Editing a Minibinder Against a Bacterial DUF2190 Protein

The target is a bacterial protein of the DUF2190 family, and the sequence used here may represent a single domain of it.

Target sequence: MAGKTTTWANDLLKLVFQAVPVANVADNAATSPLTNLYISLHTADPGVAGAQNTSEAAYTGYARVAVARSAVGWTVTGNSVSPAATIVFPAATAGSETETFWGIGVAATGAGTLLYSGSITPGIAVSNGVTPELTTSSTATES

The site comprises a strand near the target's C-terminus, the hydrophobic surface beside it, and an N-terminal helix with its adjoining loop. The binder, a 71-residue miniprotein, presents two strands and two helices to this site.

Starting binder: QDFTPEQRERGEDMLEGSTITMTLDFVQRDDDGGSGRRRRRVRATTTIDVSDMSPAQKEMLRRLMFDAAAQ

Predicted complex (target, then binder):
Amino acid sequence: MAGKTTTWANDLLKLVFQAVPVANVADNAATSPLTNLYISLHTADPGVAGAQNTSEAAYTGYARVAVARSAVGWTVTGNSVSPAATIVFPAATAGSETETFWGIGVAATGAGTLLYSGSITPGIAVSNGVTPELTTSSTATES
Amino acid sequence: QDFTPEQRERGEDMLEGSTITMTLDFVQRDDDGGSGRRRRRVRATTTIDVSDMSPAQKEMLRRLMFDAAAQ
Repeated sequence: MAGKTTTWANDLLKLVFQAVPVANVADNAATSPLTNLYISLHTADPGVAGAQNTSEAAYTGYARVAVARSAVGWTVTGNSVSPAATIVFPAATAGSETETFWGIGVAATGAGTLLYSGSITPGIAVSNGVTPELTTSSTATES
Repeated sequence: QDFTPEQRERGEDMLEGSTITMTLDFVQRDDDGGSGRRRRRVRATTTIDVSDMSPAQKEMLRRLMFDAAAQ
């Protein structure tokens, strides 16, 4: 890894997670900039070519969780970002599955682009009455 | 848009040089537990190099990072 300064790492995280533009590099001045990121769960690896709905969770009640693309949704400190509040998925009311991957993408539903994904090991077993959560101890560190 | 070559190189370097390590802390709660102690925690760590992303993922990051609209 080349030596990235904390200032650049901070700028990148604020751009992606908080929609704060970086002047003369990335203005985020799109006509309709994204206002949310969406957190998803998956029963299998969506893969490098996968979309948000590839192998996505299907328990009864499941929906992606919107997190504001702003300082309301995320806390950026130095070169790290965390959710500003616990991300609570809907509780399952039926179904039985195991979530083995997570995703962060751009669309509320359907085949949106996954920006990030990764494995969950061991998987999260979900059946009636189970509520998956992602705590504020979760961090993403840019280097 | 009309970034100078230097400005564009900085923007592309920021994108291509991004490595993000995510340590996600999951909790699953079971409201049928009776005792309130049926919580399981799973910590998941993943390192993602932007250079290894799919073309679609990179294009979306470019849209988030570069002034690709409203020029």

The structures and binding effects described here are computed predictions, and none is an experimental measurement. Each mutant is made from the best design so far, called the incumbent, and compared with it. Position numbers refer to the binder, and target residues are identified as such.

1. The edits are M to L at position 22 and Q to L at position 57. The mutant is predicted to bind far more weakly and is set aside. In the incumbent, M22 on the first strand lies against target W102, I104, Y116 and A140, while Q57 on the second helix hydrogen-bonds to the backbone of target L114. Leucine has a shorter reach than methionine and cannot make glutamine's hydrogen bond. Either change could be responsible, since the mutant yields no reliable complex to inspect.

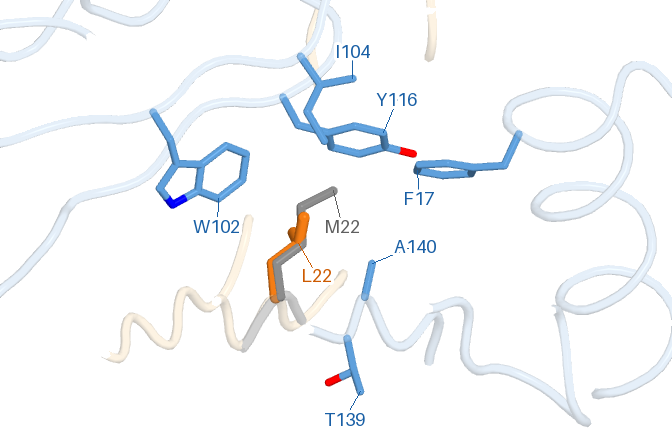
M to L at position 22 near target W102, I104 and Y116, with the old side chain gray, the new one orange and target residues blue. Dashes in these pictures mark polar contacts in a single prediction; some don't hold up in repeat predictions, and the text doesn't count them.

2. Changing D to Y at position 32 and F to I at position 66 is expected to reduce affinity sharply, so the incumbent stays. Both residues are in loops. Binder D32 has no consistent contact, and F66 only grazes target V25, A26 and D27. These sparse contacts do not explain why the mutant cannot be placed with confidence.

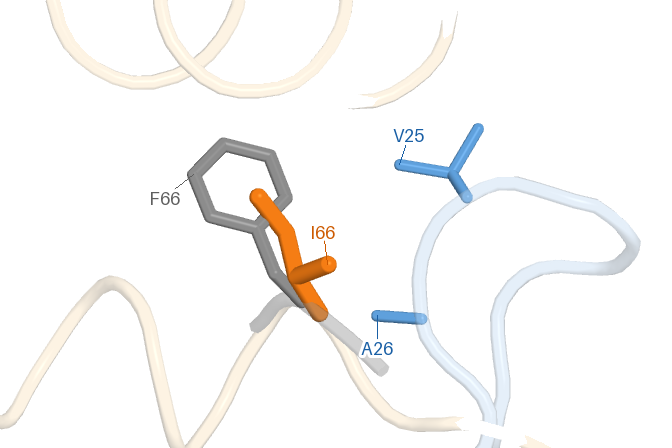
F to I at position 66, with target V25 and A26.

3. For R to L at position 29 and A to T at position 56, the predicted effect is neutral, and neither edit is kept. Leucine gives up the salt bridge from binder R29 to target E133, but still rests against that residue and retains the backbone pairing with target T131. Position 56, in the second helix, loses only a glancing contact with target T113. The exposed salt bridge appears dispensable, perhaps because water competes well for both charges.

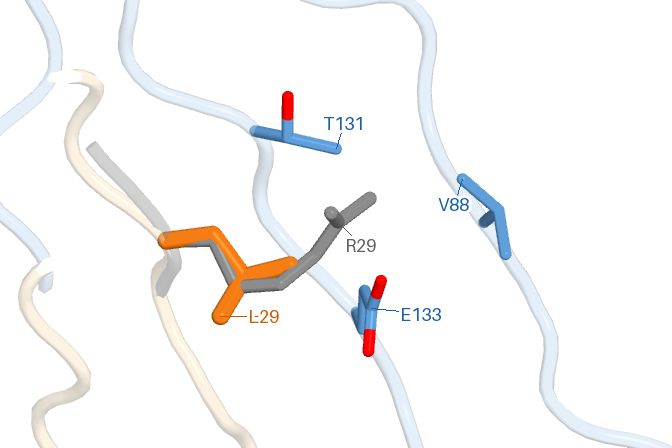
R to L at position 29, with target T131 and E133.

4. This mutant combines Q to I at position 7, T to Y at position 46, L to D at position 64 and D to I at position 67. It is computed to be highly unfavorable and is dropped. Binder L64, in the second helix, normally sits against target L34, R69 and L115, a largely greasy setting in which aspartate would be costly to desolvate. The edits also remove Q7's hydrogen bond to target N24 and put a large ring where T46 meets target G118. Relieving the like-charge approach of binder D67 to target D27 evidently does not compensate. No dependable binding mode emerges, so the causes cannot be separated.

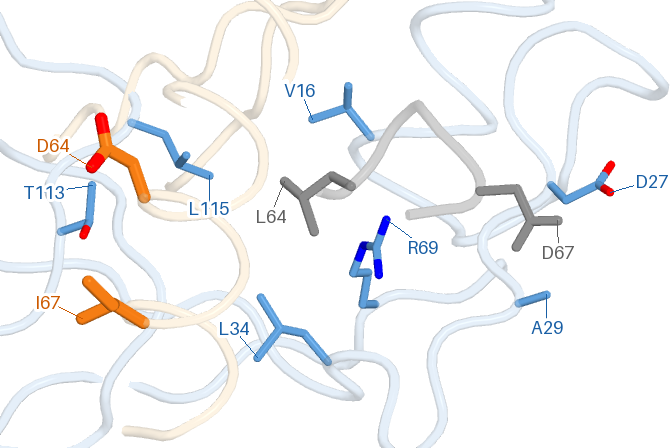
L to D at position 64 and D to I at position 67, laid onto the earlier design's pose, with target D27, L34, R69 and L115.

5. Together, R to K at position 29 and A to D at position 44 are predicted to destabilize the complex severely, and the incumbent stands. The mutant has no well-defined pose. Lysine preserves the charge facing target E133, and even leucine was tolerated there, so suspicion falls on position 44. Binder A44, on the second strand, lies just within reach of target W102, S119 and I120, where a carboxylate may be too sheltered from water.

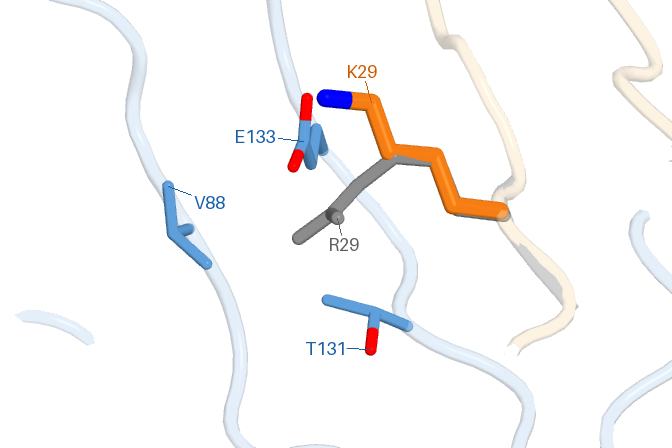
R to K at position 29, with target T131 and E133.

6. The edits are F to R at position 26, D to S at position 30, D to Q at position 32 and L to A at position 61. The predicted effect is strongly negative, and all are discarded. Binder F26 on the first strand nestles among target W102, I120, I124 and L134, and L61 on the second helix covers target V16 and L115. Positions 30 and 32 have little or no contact. Putting a charge in one hydrophobic patch while shrinking the side chain in another plausibly explains why no credible complex is found.

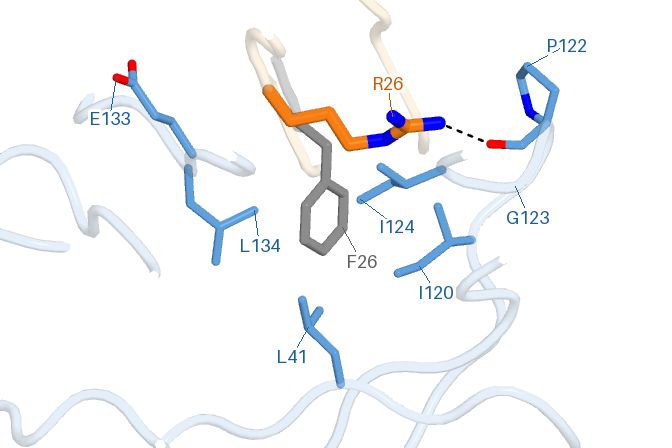
F to R at position 26, with target I120, I124 and L134.

7. Changing D to E at position 25 and V to I at position 42 is expected to enhance affinity, and this mutant becomes the incumbent. Glutamate preserves aspartate's hydrogen bonds with target T135 and S138. On the second strand, isoleucine keeps target P122 and exchanges target I120 for I124. Binder Q28 gains contact with target A125, while M22 loses target I104 and V27 loses target T135. The extra carbon at position 42 may fit the hydrophobic surface better, though neither edit is tested alone.

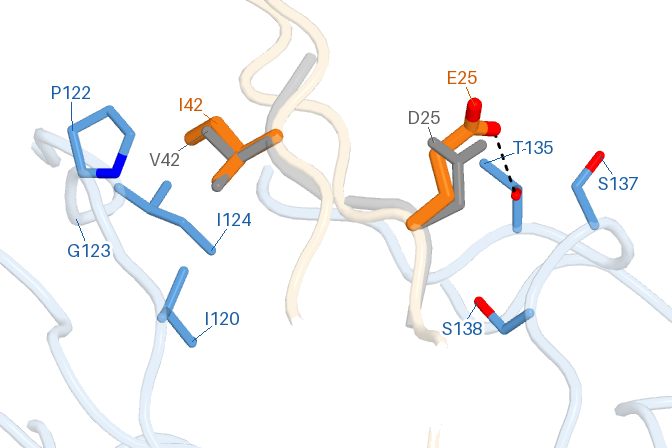
D to E at position 25 and V to I at position 42, with target I120, P122, I124, T135 and S138.

8. With T to N at position 23 and A to T at position 44, predicted affinity is essentially unchanged, and the incumbent is retained. Position 23 pairs with target T139 through its backbone, which asparagine does equally well. Binder T44 adds a hydrogen bond to the backbone of target S119 and touches target I120, but binder R10 loses a hydrogen bond to the backbone of target N24. New contacts need not bring a net gain.

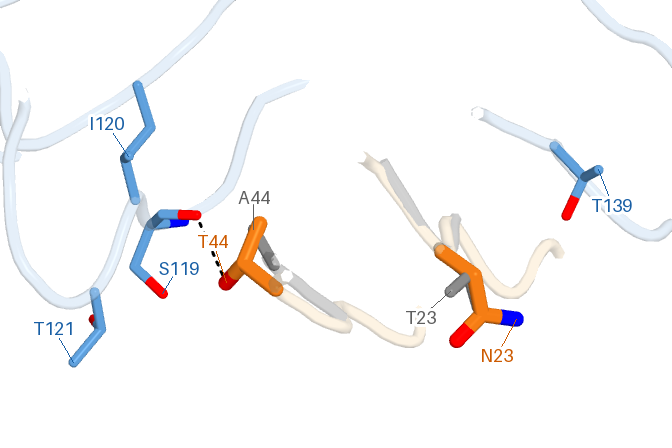
T to N at position 23 and A to T at position 44, with target S119, I120 and T139.

9. This mutant carries F to M at position 3, L to M at position 24, L to R at position 64 and A to E at position 68. It is predicted to bind much more weakly and is not pursued. In the incumbent, F3 rests on target A26 and D27, L24 meets target W102, L134 and S138, and A68 is peripheral. The methionines are mild substitutions, whereas arginine at position 64 would bring a positive charge beside target R69 and the leucines around it. That is a likely cause, but the mutant's placement is too uncertain to confirm it.

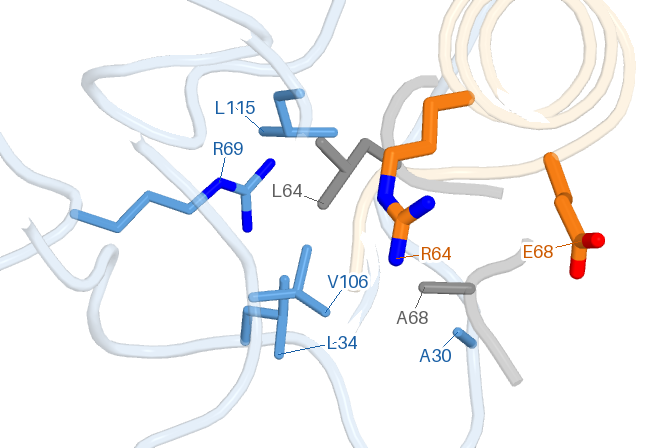
L to R at position 64 and A to E at position 68, with target A30, L34, R69 and L115.

10. The pair S to E at position 18 and F to W at position 26 is computed to be unfavorable and is not kept. Tryptophan retains phenylalanine's partners and also reaches target L41, F89 and E133. In the loop before the first strand, glutamate forms a salt bridge with target K4, but replaces serine's hydrogen bond to target E142 with a like-charge encounter. The backbone hydrogen bonds from binder G17 to target K4 and from binder T19 to target E142 disappear, although T19 gains one to target S143. The disturbed loop may be the cause, or the larger ring may crowd its pocket.

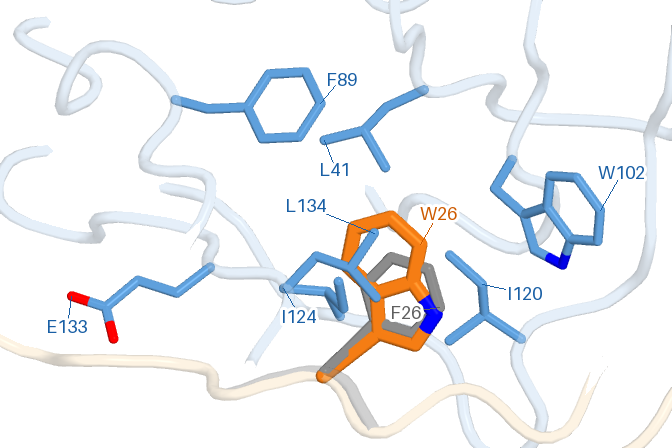
F to W at position 26, with target L41, F89, W102, I120, I124 and L134.

11. Changing M to R at position 22 and E to Y at position 25 is expected to reduce affinity greatly, leaving the incumbent in place. Arginine would carry a charge into the hydrophobic patch of target W102, Y116 and A140. Tyrosine would replace the carboxylate beside target T135 and S137 with a bulky ring. Both are plausible liabilities, and no trustworthy structure is available to distinguish them.

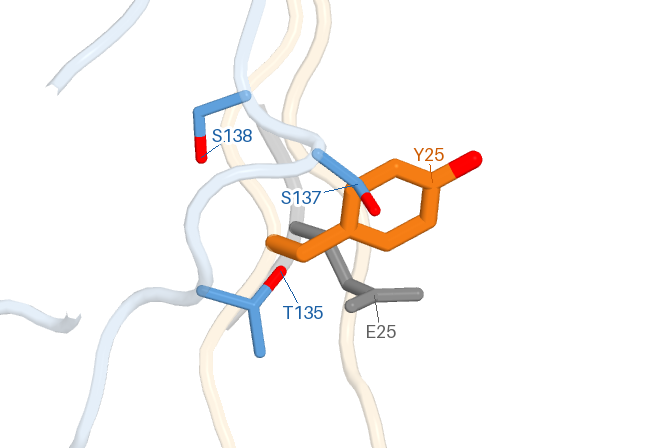
E to Y at position 25, with target T135, S137 and S138.

12. The edits are M to I at position 14, F to S at position 26, M to F at position 53 and F to W at position 66. They are predicted to destabilize the complex heavily and are discarded. Serine would leave the hydrophobic pocket at position 26 largely empty. The other edits reshape the contacts of binder M14, in the first helix, with target W8, L12, V22 and V25, of M53 with target Y116, and of F66 with target V25 and A26. The empty pocket is a reasonable suspect, though the mutant settles into no clear pose.

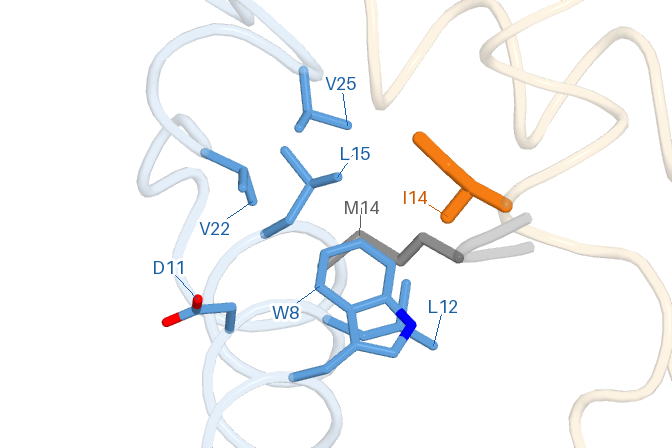
M to I at position 14, with target W8, L12, V22 and V25.

13. For S to A at position 18 and R to K at position 41, the predicted effect is negative, and the incumbent remains. Position 41, on the second strand, has only a marginal contact with target T135 to lose. Alanine removes the hydrogen bond to target E142, and the backbone bonds of binder G17 and T19 vanish as in mutant 10, along with R10's bond to target N24. Different replacements thus accompany the same local disruption, suggesting that serine's hydroxyl helps organize this loop.

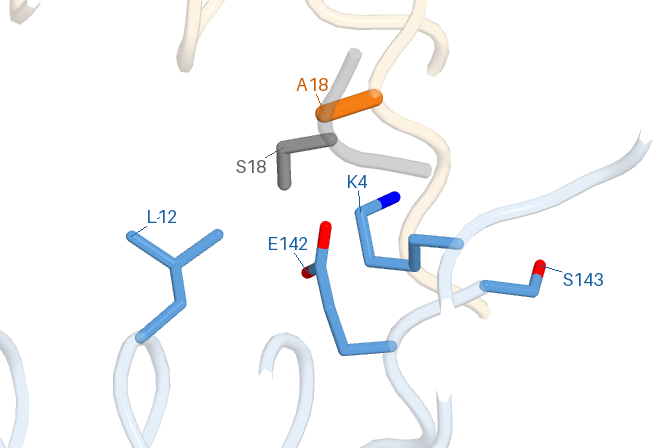
S to A at position 18, with target K4, E142 and S143.

14. This mutant combines I to L at position 20, L to M at position 24, D to F at position 30 and A to S at position 44. It is predicted to bind about as tightly as the incumbent, which is retained. Binder L20 trades target F17 for E142, M24 keeps target W102 and L134, and F30 touches target V130 as aspartate did. Binder S44 hydrogen-bonds to the backbone of target T121. Small gains and losses elsewhere appear to balance. Since methionine is tolerated at position 24, it is unlikely to explain mutant 9 by itself.

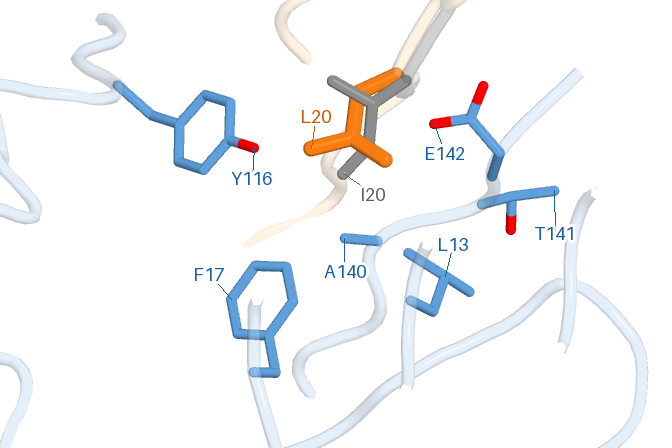
I to L at position 20, with target F17, Y116, A140 and E142.

15. The edits are M to F at position 22, T to N at position 23, M to E at position 60 and A to P at position 70. The mutant is predicted to bind more tightly and becomes the incumbent. Phenylalanine keeps target W102, Y116 and A140, recovers I104 and reaches F17, as suits a broad ring in an aromatic pocket. Binder N23 preserves the backbone pairing, E60 lies against target V106, T113 and L115 as methionine did, and P70 has no lasting contact. Fuller packing at position 22 is the likeliest explanation, although no mutant isolates it.

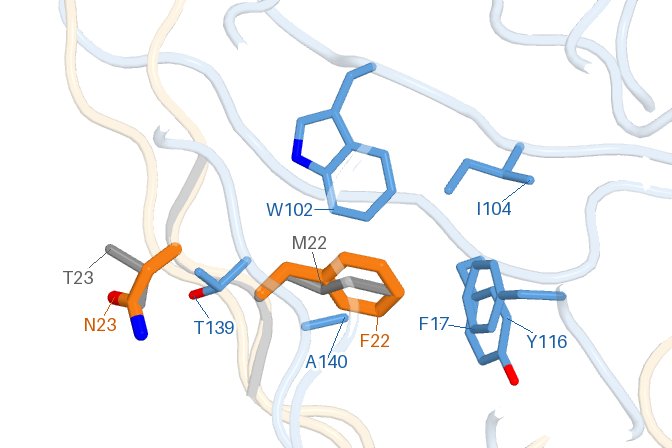
M to F at position 22 and T to N at position 23, with target F17, W102, I104, Y116 and T139.

16. Changing T to V at position 19 and M to F at position 65 is computed to be favorable, and both edits are carried forward. Valine keeps the backbone hydrogen bonds to target E142 and S143. At the end of the second helix, phenylalanine retains target L15, gives up L12 and gains V16 and A26, while its backbone now bonds to target D27 as well as N28. Binder L64 gains target V16 but loses a hydrogen bond to target R69, and F66 loses target A26. The ring may seat this helix better, though valine's preference for strands could also contribute.

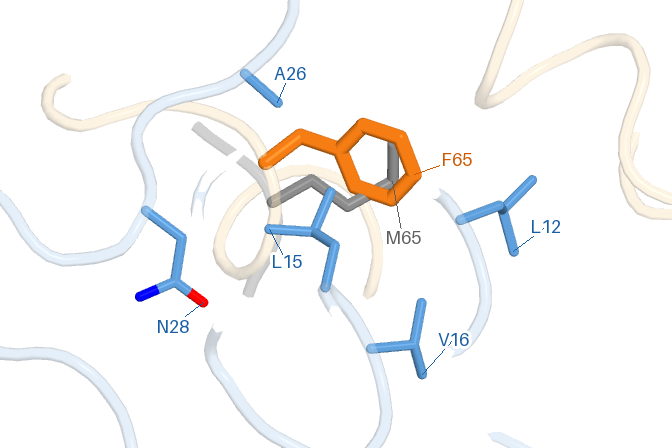
M to F at position 65, with target L15, V16, A26 and N28.

17. With F to L at position 26 and D to G at position 67, little change in affinity is expected, and the incumbent stays. Leucine holds target I120 and I124 but no longer reaches W102 or L134. Glycine gives up aspartate's contact with target A30. Set beside the arginine and serine mutants, this suggests that position 26 needs a sizeable hydrophobic group, but not necessarily a ring.

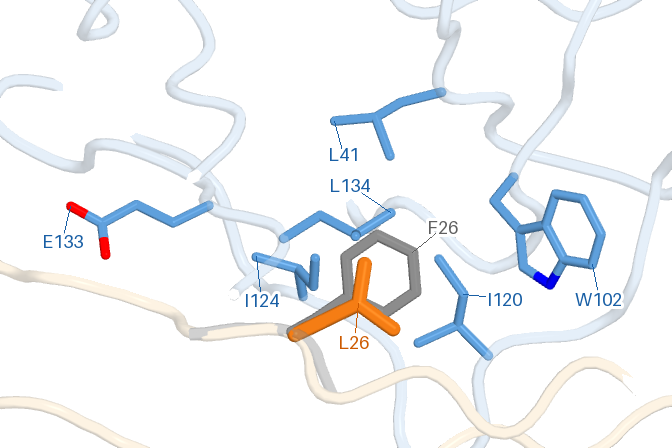
F to L at position 26, with target W102, I120, I124 and L134.

18. The pair R to H at position 43 and F to Y at position 65 is computed to be neutral and is not adopted. Position 43, on the second strand, only brushes target T121 with either side chain. Tyrosine keeps the ring contacts with target L15, V16 and A26. Its backbone bond to target N28 is lost, while binder L64 regains one to target R69. The site appears to accommodate the added hydroxyl.

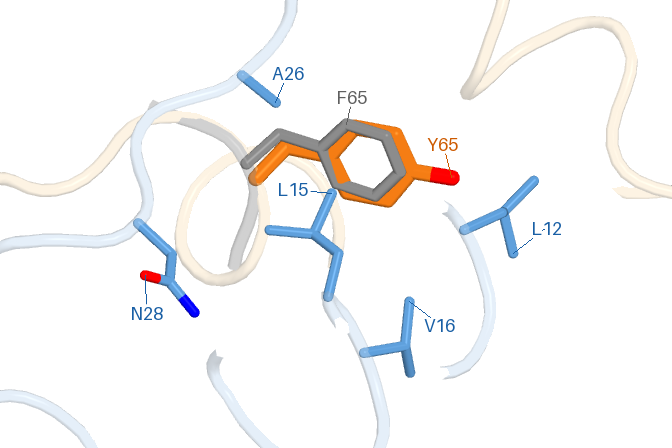
F to Y at position 65, with target L15, V16, A26 and N28.

19. The edits are L to R at position 24, D to E at position 31, L to K at position 64 and F to Y at position 65. The predicted effect is strongly negative, and the incumbent is kept. Tyrosine was just tolerated, and position 31 binds target G129 through its backbone. The likelier causes are the new charges, one facing target W102 and L134, the other facing target V16, L34 and R69. Like the other mutants with a charge at position 64, this one has no reliable bound arrangement.

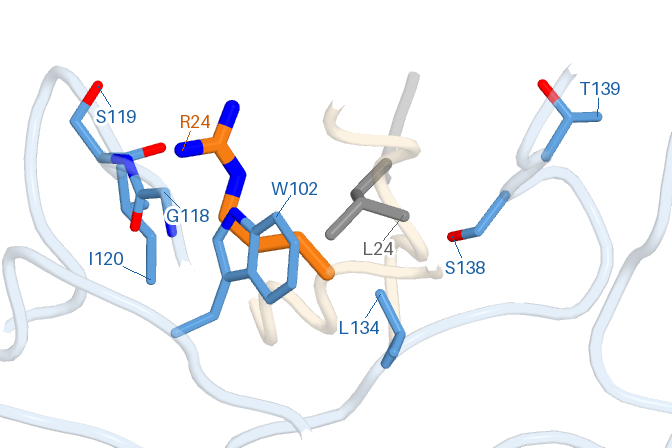
L to R at position 24, laid onto the earlier design's pose, with target W102, L134 and S138.

The best design overall is mutant 16, which also carries the edits of mutants 7 and 15. It is predicted to bind far more tightly than the starting binder, with a confidently modelled interface.

Final binder: QDFTPEQRERGEDMLEGSVITFNLEFVQRDDDGGSGRRRRRIRATTTIDVSDMSPAQKEELRRLFFDAAPQ

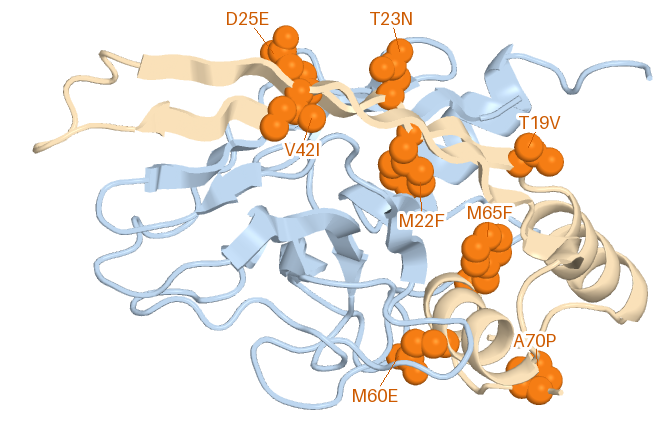
The whole final complex, with the target pale blue, the binder pale orange and side chains that differ from the start shown as orange spheres.

The predictions favor a binder whose first strand, at positions 19 to 31, pairs backbone to backbone with target residues 129 to 143. Its inward-facing side chains should be hydrophobic: isoleucine or leucine at position 20, phenylalanine at 22, leucine or methionine at 24, and phenylalanine or leucine at 26. Outward-facing positions 23 and 29 allow more variety. Serine is favored at position 18 beside target E142, and an acidic residue at 25 preserves the hydrogen bond to target T135.

On the second strand, the best design has isoleucine at position 42, and small uncharged residues are tolerated at 44. On the second helix, the predictions favor keeping leucine at 61 and 64 and placing an aromatic ring at 65. They argue against charges at positions 22, 24, 26, 44 and 64, and against very small side chains in the hydrophobic pockets. Because every mutant combines edits, these preferences remain inferences about individual positions.